A methionine on a helix of bacterial ferrous iron transport protein A lies at the centre of the site we are looking at, with leucines and charged side chains around it. Our binder is an antibody Fv. Every structure and outcome here is computed, so what I say about binding is a prediction and has not been measured.

Here is the target: MKQNDAQKKTITLEDLQPGDEAIISGYSEEIADELRLLEMGLIIGSAVRMIRRAPLGDPLQIRIRGFDLSLRRNVARGILATPTPLK

And here is the starting Fv: VH: EVKLEESGGGLVQPGGSMKLSCVASGIIFSKYFASWVRQSPEKGLEWVAEILPDMFAYATHYAASVKGRFTISRDDSKSSVYLQMNNLRPEDTGIYYCTTTSTKKGVSEYWGQGTSLTVSS VL: DIVLTQSPASLAVSLGQRATISCRASESLSGPLFDYLNWFQQRPGQPPKLLIYAASKLASGVPARFSGSGSGTDFSLNIHPMEEDDTAMYFCQQLYNYPRTFGGGTKLEIK

Folding the sequences together gives this model.
Amino acid sequence: MKQNDAQKKTITLEDLQPGDEAIISGYSEEIADELRLLEMGLIIGSAVRMIRRAPLGDPLQIRIRGFDLSLRRNVARGILATPTPLK
Amino acid sequence: EVKLEESGGGLVQPGGSMKLSCVASGIIFSKYFASWVRQSPEKGLEWVAEILPDMFAYATHYAASVKGRFTISRDDSKSSVYLQMNNLRPEDTGIYYCTTTSTKKGVSEYWGQGTSLTVSS
Amino acid sequence: DIVLTQSPASLAVSLGQRATISCRASESLSGPLFDYLNWFQQRPGQPPKLLIYAASKLASGVPARFSGSGSGTDFSLNIHPMEEDDTAMYFCQQLYNYPRTFGGGTKLEIK
């Protein structure tokens, strides 16, 4: 048991499986300036839940604040998050 | 400088169909949210539908009162958004505005002048 | 659906005085760093124009005599000083959830 593995791993929204929850923690350089994220509530500190993935893996559907939002895979890959333990 | 211009409104009988169009100029339309909002004396302003840009997979959202009857779409190559309206009802009567939202250097929202729809027998 | 209740429905204000319009939401519109409430002005014969976004931030090109305040479920639009061109309908709109919804509007006139 070492402190070096006690940190929650930073993942992207693309890494989530259906039912997973996470808190947004950052953005990749590619999408850091995309102000559309703010308008949809995809801001640091926001909770998201992964709902499903289209059959070909793109787009992803997530739940934020009580509505479903579709994201392209490359956008989801650029949104960093910390997994939430339960649920 | 930024201009949104709606067209396609008019008089239609209940149960009929109509397609509205909106053309944007002076902005890079493909990066914008696009919406239709209608207004009537009885209901005031009522959000109807929204279509998101490609980064959100062109996702669409509808008011409950129009879901299943109306279809919003966009053609980014023509800087245009459309509203196909089927099975029209008298309560769909109103002025239909096309809107887009910019978040560059603060938030700006652009509205067209509106196109009138009357659903009456 | 999130219901927005505006008050008063009609308001008359003398030139140079303060006008205050309220908007109450049926559920909180607050996110971690953002309040999802907009204010619009609609002058007679014109489409709506965005005045305030995020409850308190001025939209591009809007004069500083317009201001917004509030959070959670209770929001206000203030106009000070009142000018002749401010005669209009004013609407709040929430963007917290779908469907987007508007308040019923407030008619503002010069007294």

Numbering is sequential along each chain. Binder residues carry VH or VL, and all others belong to the target. At the start, VH Phe33, VH Leu52, VH Phe56 and VL Tyr98 surround that methionine, Met40. Each variant is compared with the parent, meaning the best design so far.

## VL F34Y

With VL F34Y in place, the binder is predicted to outperform the parent, and we keep the edit. This CDR-L1 ring rests on Leu38 with or without the hydroxyl. Nearby, VL Tyr36 gains contact with Glu39 while VL Leu33 leaves Ile43. The hydroxyl has no evident partner, so the benefit may come from a small shift of the loop.

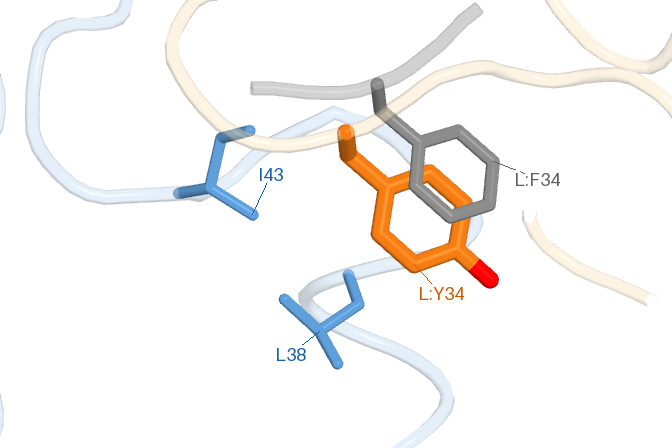
VL F34Y beside Leu38 and Ile43, with the old side chain gray, the new one orange and target residues blue. The close-ups each come from a single predicted structure, whose polar contacts are dashed; the discussion ignores those that don't recur across predictions.

## VH L52F/VL N97Y

The VH L52F/VL N97Y variant is judged far worse in predicted binding, so the parent stays. In CDR-H2, the phenylalanine keeps leucine's contact with Met40 and adds Leu69, but VH Phe33 loses Met40. The CDR-L3 tyrosine only grazes the target, like the asparagine before it. Crowding around Met40 could outweigh the polar bonds gained elsewhere, though either edit may be responsible.

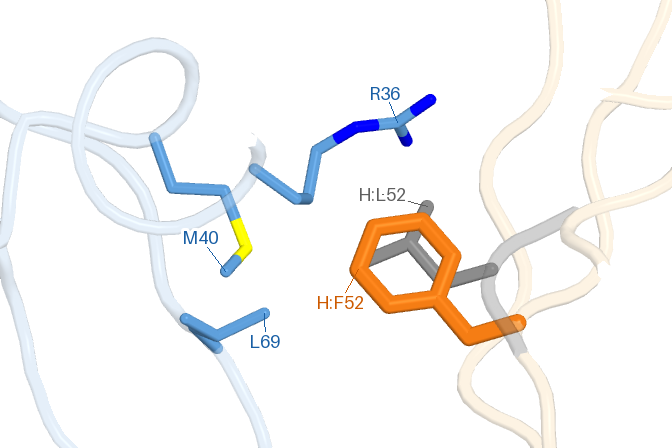
VH L52F with Arg36, Met40 and Leu69.

## VL L95K

Following VL L95K, predicted binding is greatly enhanced, and this becomes the parent. Both side chains merely brush Glu39 and Arg65 from CDR-L3, so contacts alone do not explain the gain. A plausible reason is charge, since lysine brings a positive group near the acidic Glu39.

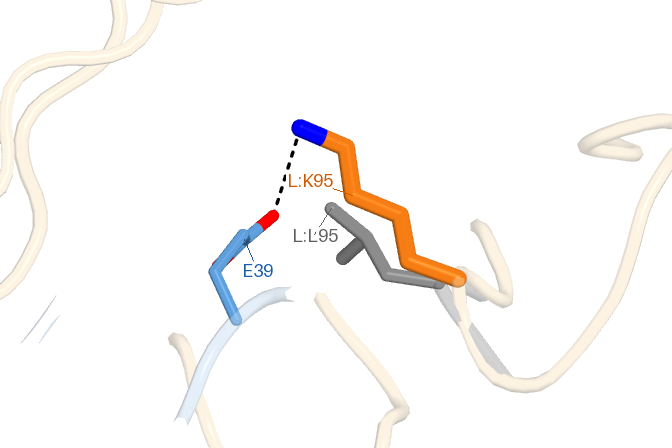
VL L95K near Glu39.

## VH Y32F

Next is VH Y32F, which is expected to bind about as tightly as the parent and is not kept. Neither ring at this CDR-H1 position makes lasting contact with the target, so the hydroxyl probably has little to contribute.

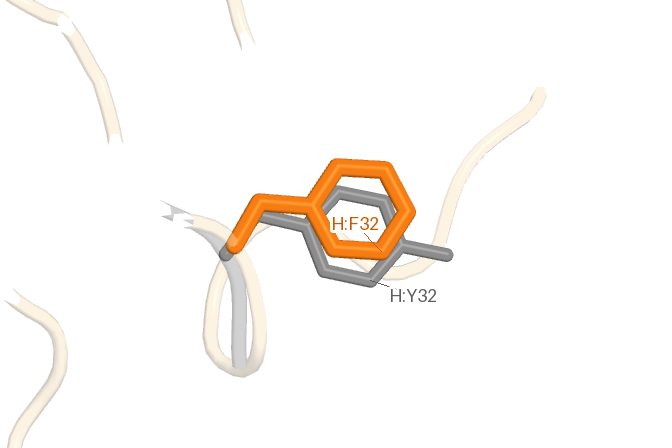
VH Y32F, with no target residue close enough to draw.

## VH T103V

VH T103V appears neutral in the prediction, and we keep the threonine. Valine, similar in shape but nonpolar, still lies against Leu35 and Arg36 from CDR-H3 and also reaches Glu39. The added contact brings no clear advantage.

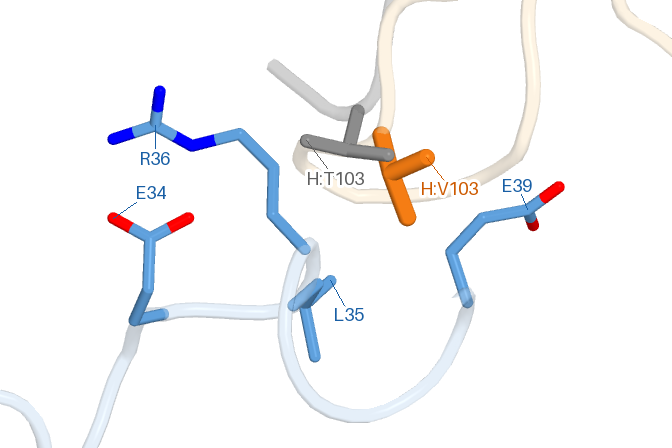
VH T103V among Glu34, Leu35, Arg36 and Glu39.

## VL Y96F

For VL Y96F, computed affinity roughly matches the parent's, and the tyrosine stays. Either CDR-L3 residue leans on Arg65 and hydrogen-bonds to it through the backbone. Neither interaction needs the hydroxyl, which would explain the tolerance.

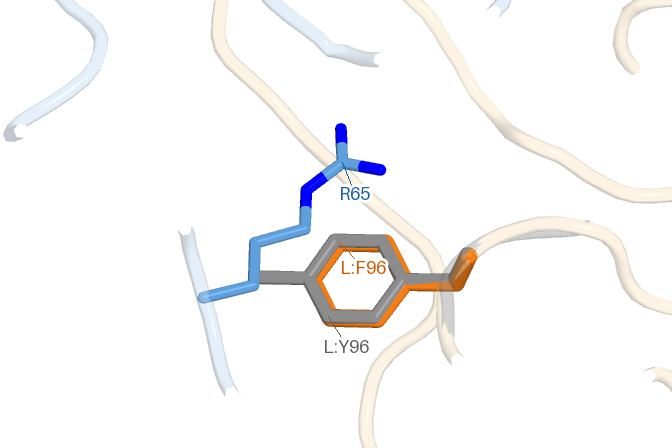
VL Y96F against Arg65.

## VH V107H/VL Y36L

Carrying VH V107H/VL Y36L, the binder is predicted to fall far short of the parent, and we drop both edits. VL Tyr36 in CDR-L1 hydrogen-bonds to Arg65 and the Leu38 backbone, and presses against Glu39 and Arg65. Leucine offers only nonpolar contact with Leu38. In CDR-H3, histidine skims Glu39 just as valine does. The missing hydrogen bonds are the likelier cause, although the edits are not separated.

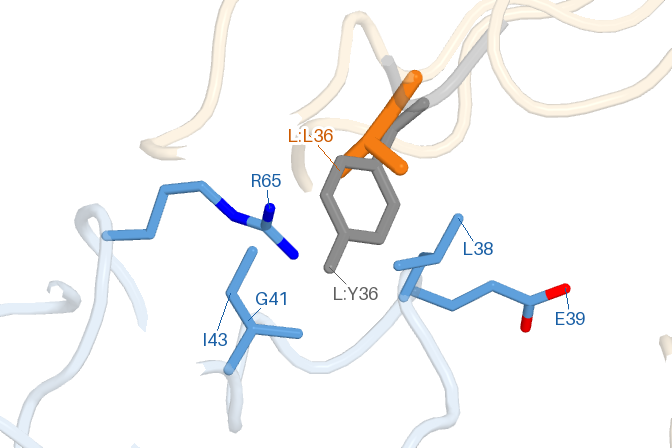
VL Y36L with Leu38, Glu39 and Arg65.

## VL Y34I/Y96I

When VL Y34I/Y96I is assessed, its modelled binding is far worse, so the parent stands. The isoleucines still touch Leu38 and Arg65 respectively, but the backbone hydrogen bond from VL position 96 to Arg65 disappears. Phenylalanine preserves that bond, so a flat ring may position the loop better than a branched chain. The other lost ring could matter too.

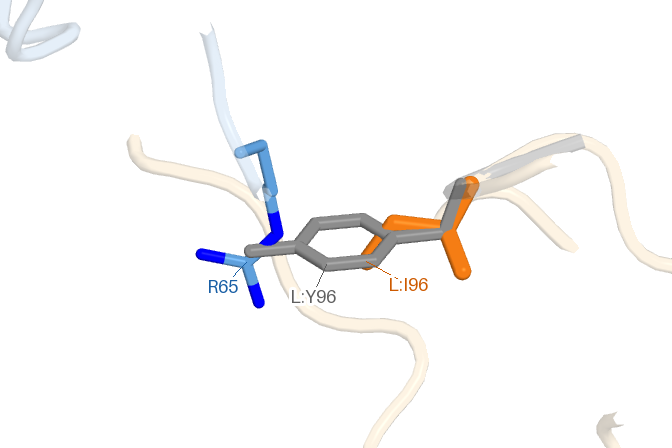
VL Y96I beside Arg65.

## VH F33L/F56H

After VH F33L/F56H, predicted binding is sharply reduced, and neither edit is kept. VH Phe33 in CDR-H1 spans Arg36, Glu39 and Met40, while leucine reaches only Arg36. VH Phe56 in CDR-H2 nestles among Arg36, Leu37, Met40, Leu69 and Leu71. Histidine retains only Leu69 and adds a hydrogen bond to the Ser70 backbone. VL Tyr98 also leaves Met40, so the pair seems to strip away much of the methionine's cover.

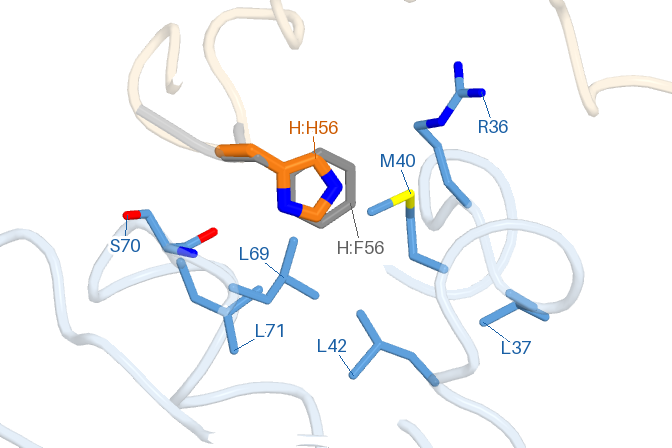
VH F56H with Leu37, Met40, Leu69, Ser70 and Leu71.

## VH M55L

Now take VH M55L, predicted to be a looser binder than the parent and set aside. Leucine preserves this CDR-H2 residue's contacts with Glu34, Arg36 and Val75, and its backbone bond to Arg72, but loses Leu37. Methionine's longer, flexible chain apparently reaches where a branched one cannot.

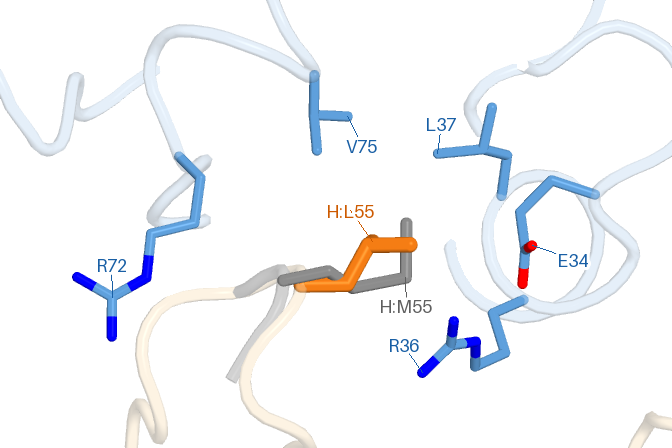
VH M55L among Glu34, Arg36, Leu37, Arg72 and Val75.

## VH F56Y

In the model, VH F56Y appears to compromise binding, so phenylalanine stays. Tyrosine keeps Met40, Leu69 and Leu71, adds Leu42 and hydrogen-bonds to the Arg36 backbone, but gives up packing against Arg36 and Leu37. I infer that this largely hydrophobic pocket accommodates a hydroxyl poorly, even when it finds a partner.

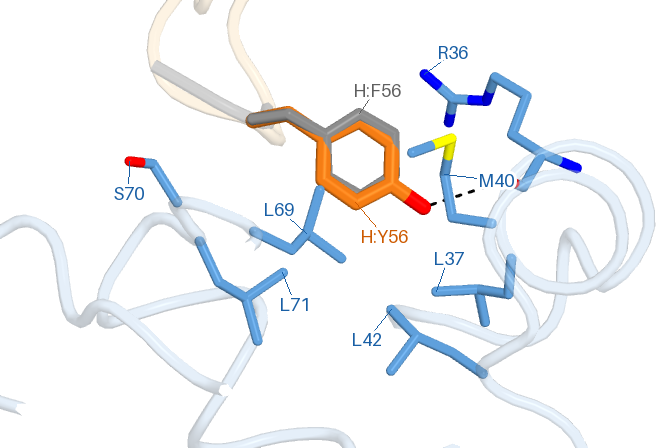
VH F56Y with Arg36, Leu37, Met40, Leu42, Leu69 and Leu71.

## VH F56T/T103E

For VH F56T/T103E, expected affinity drops far below the parent's, and both edits are discarded. Of phenylalanine's pocket contacts, the small threonine retains only Met40, while its backbone bonds to Ser70. The glutamate keeps Leu35, loses Arg36 and sits near the like-charged Asp33. An underfilled pocket and charge repulsion may both contribute.

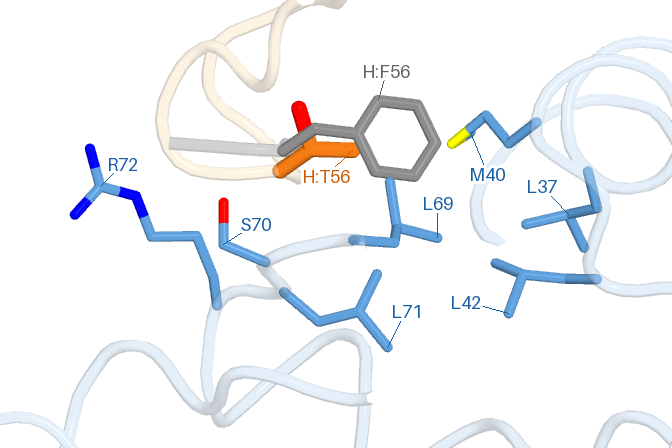
VH F56T with Leu37, Met40, Leu69, Ser70 and Leu71.

## VH K31Y

With VH K31Y, the binder is predicted to perform much like the parent, which we retain. This CDR-H1 position trades a backbone hydrogen bond to Arg36 for packing against it, while VH Thr103 gains a bond to the Arg36 backbone and contact with Glu39. The changes may simply balance.

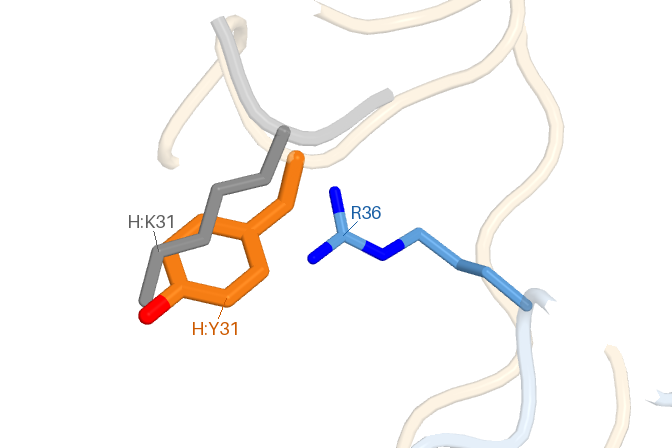
VH K31Y beside Arg36.

## VH A59G/T103L

The VH A59G/T103L variant is judged better in computed binding and becomes the parent. In CDR-H2, glycine gives up alanine's faint contact with Ser70. Leucine keeps threonine's contacts with Leu35 and Arg36 and adds Glu39. Remember that valine touches the same residues without benefit. Leucine's greater bulk or glycine's flexibility might help, but neither edit is tested alone.

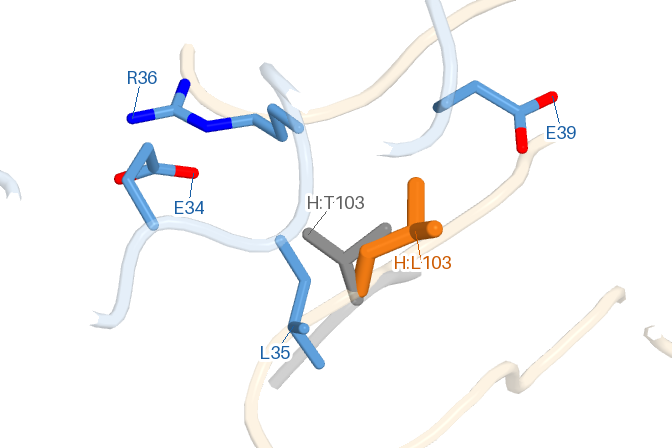
VH T103L among Glu34, Leu35, Arg36 and Glu39.

## VH F33I

Following VH F33I, modelled binding is reduced, and we keep the ring. Isoleucine holds on to Glu39 but loses Arg36 and Met40. Like leucine earlier, it seems to lack the breadth to span this face of the helix.

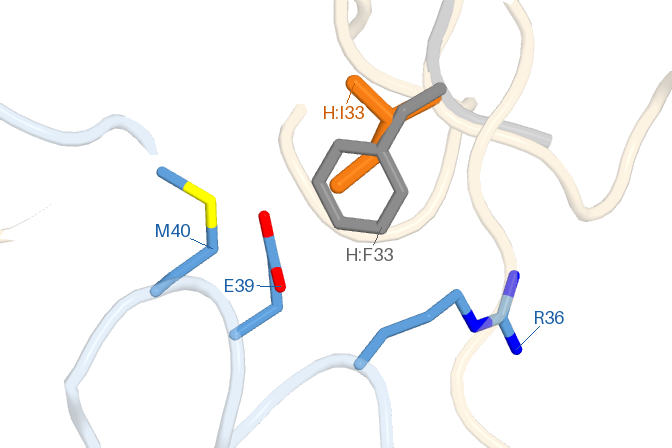
VH F33I with Arg36, Glu39 and Met40.

## VL Y36R/N97G

We turn to VL Y36R/N97G, which is expected to bind more loosely than the parent and is not adopted. Arginine forms a salt bridge with Glu39 but loses tyrosine's hydrogen bonds to Arg65 and the Leu38 backbone. Glycine removes a side chain that hardly meets the target. The salt bridge may not repay those lost bonds, though glycine could also loosen CDR-L3.

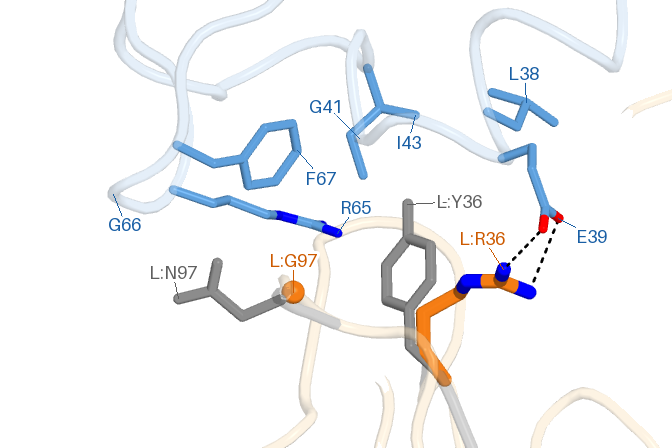
VL Y36R/N97G with Leu38, Glu39, Arg65, Gly66 and Phe67.

## VL P32A

VL P32A appears to leave predicted binding about the same, so proline stays. Alanine keeps this CDR-L1 position against Ile43 and loses Gly45, suggesting that the Gly45 contact contributes little.

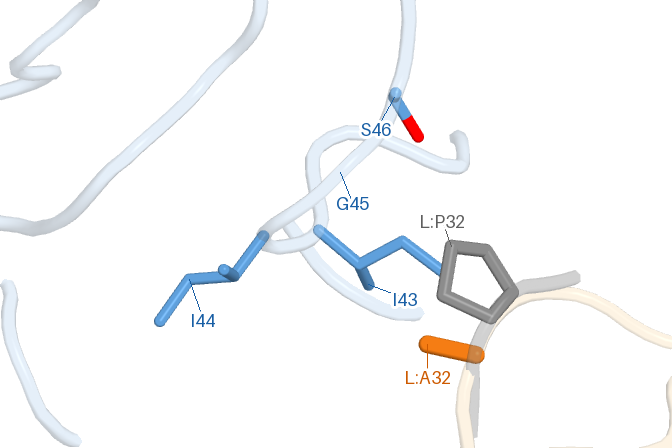
VL P32A beside Ile43 and Gly45.

## What the target wants

The best design combines VH A59G/T103L with VL F34Y/L95K and is predicted to bind far better than the start. Its interface is modelled with confidence, and VL Lys95 now forms a salt bridge with Glu39, supporting the idea that its charge helps.

Here is its sequence: VH: EVKLEESGGGLVQPGGSMKLSCVASGIIFSKYFASWVRQSPEKGLEWVAEILPDMFAYGTHYAASVKGRFTISRDDSKSSVYLQMNNLRPEDTGIYYCTTTSLKKGVSEYWGQGTSLTVSS VL: DIVLTQSPASLAVSLGQRATISCRASESLSGPLYDYLNWFQQRPGQPPKLLIYAASKLASGVPARFSGSGSGTDFSLNIHPMEEDDTAMYFCQQKYNYPRTFGGGTKLEIK

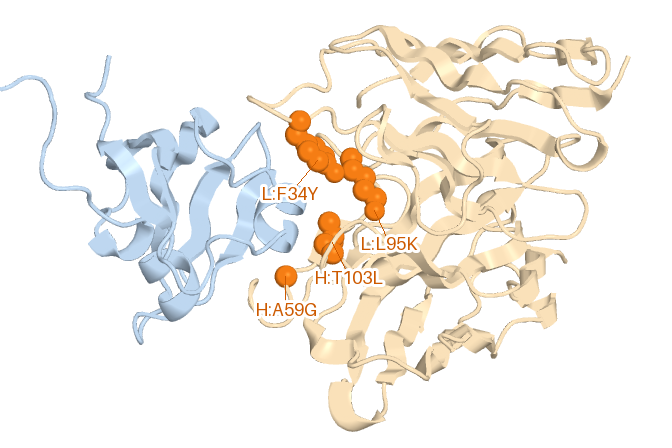
The whole final complex, with the target pale blue, the binder pale orange and side chains that differ from the start as orange spheres.

The predictions favor a hydrophobic collar around Met40, with phenylalanines at VH 33 and 56, supported by VH Leu52 and VL Tyr98, and with VH Met55 reaching Leu37. Around it they favor lysine at VL 95 near Glu39, tyrosine at VL 34 on Leu38, and probably tyrosine at VL 36 for its bonds to Arg65 and the Leu38 backbone. Either tyrosine or phenylalanine serves at VL 96. VH Leu103 is favored together with VH Gly59. VH Asp54 pairs with Arg72 in both the starting and final models, but is untested.

The edits tried at VH 31, VH 32 and VL 32 make little predicted difference. The predictions argue against shrinking the interface rings or putting a polar group in the VH Phe56 pocket and, less certainly because those edits come in pairs, against extra bulk at VH 52 or an acid at VH 103. On this target, a new hydrogen bond or salt bridge does not seem worth the loss of a snug aromatic fit.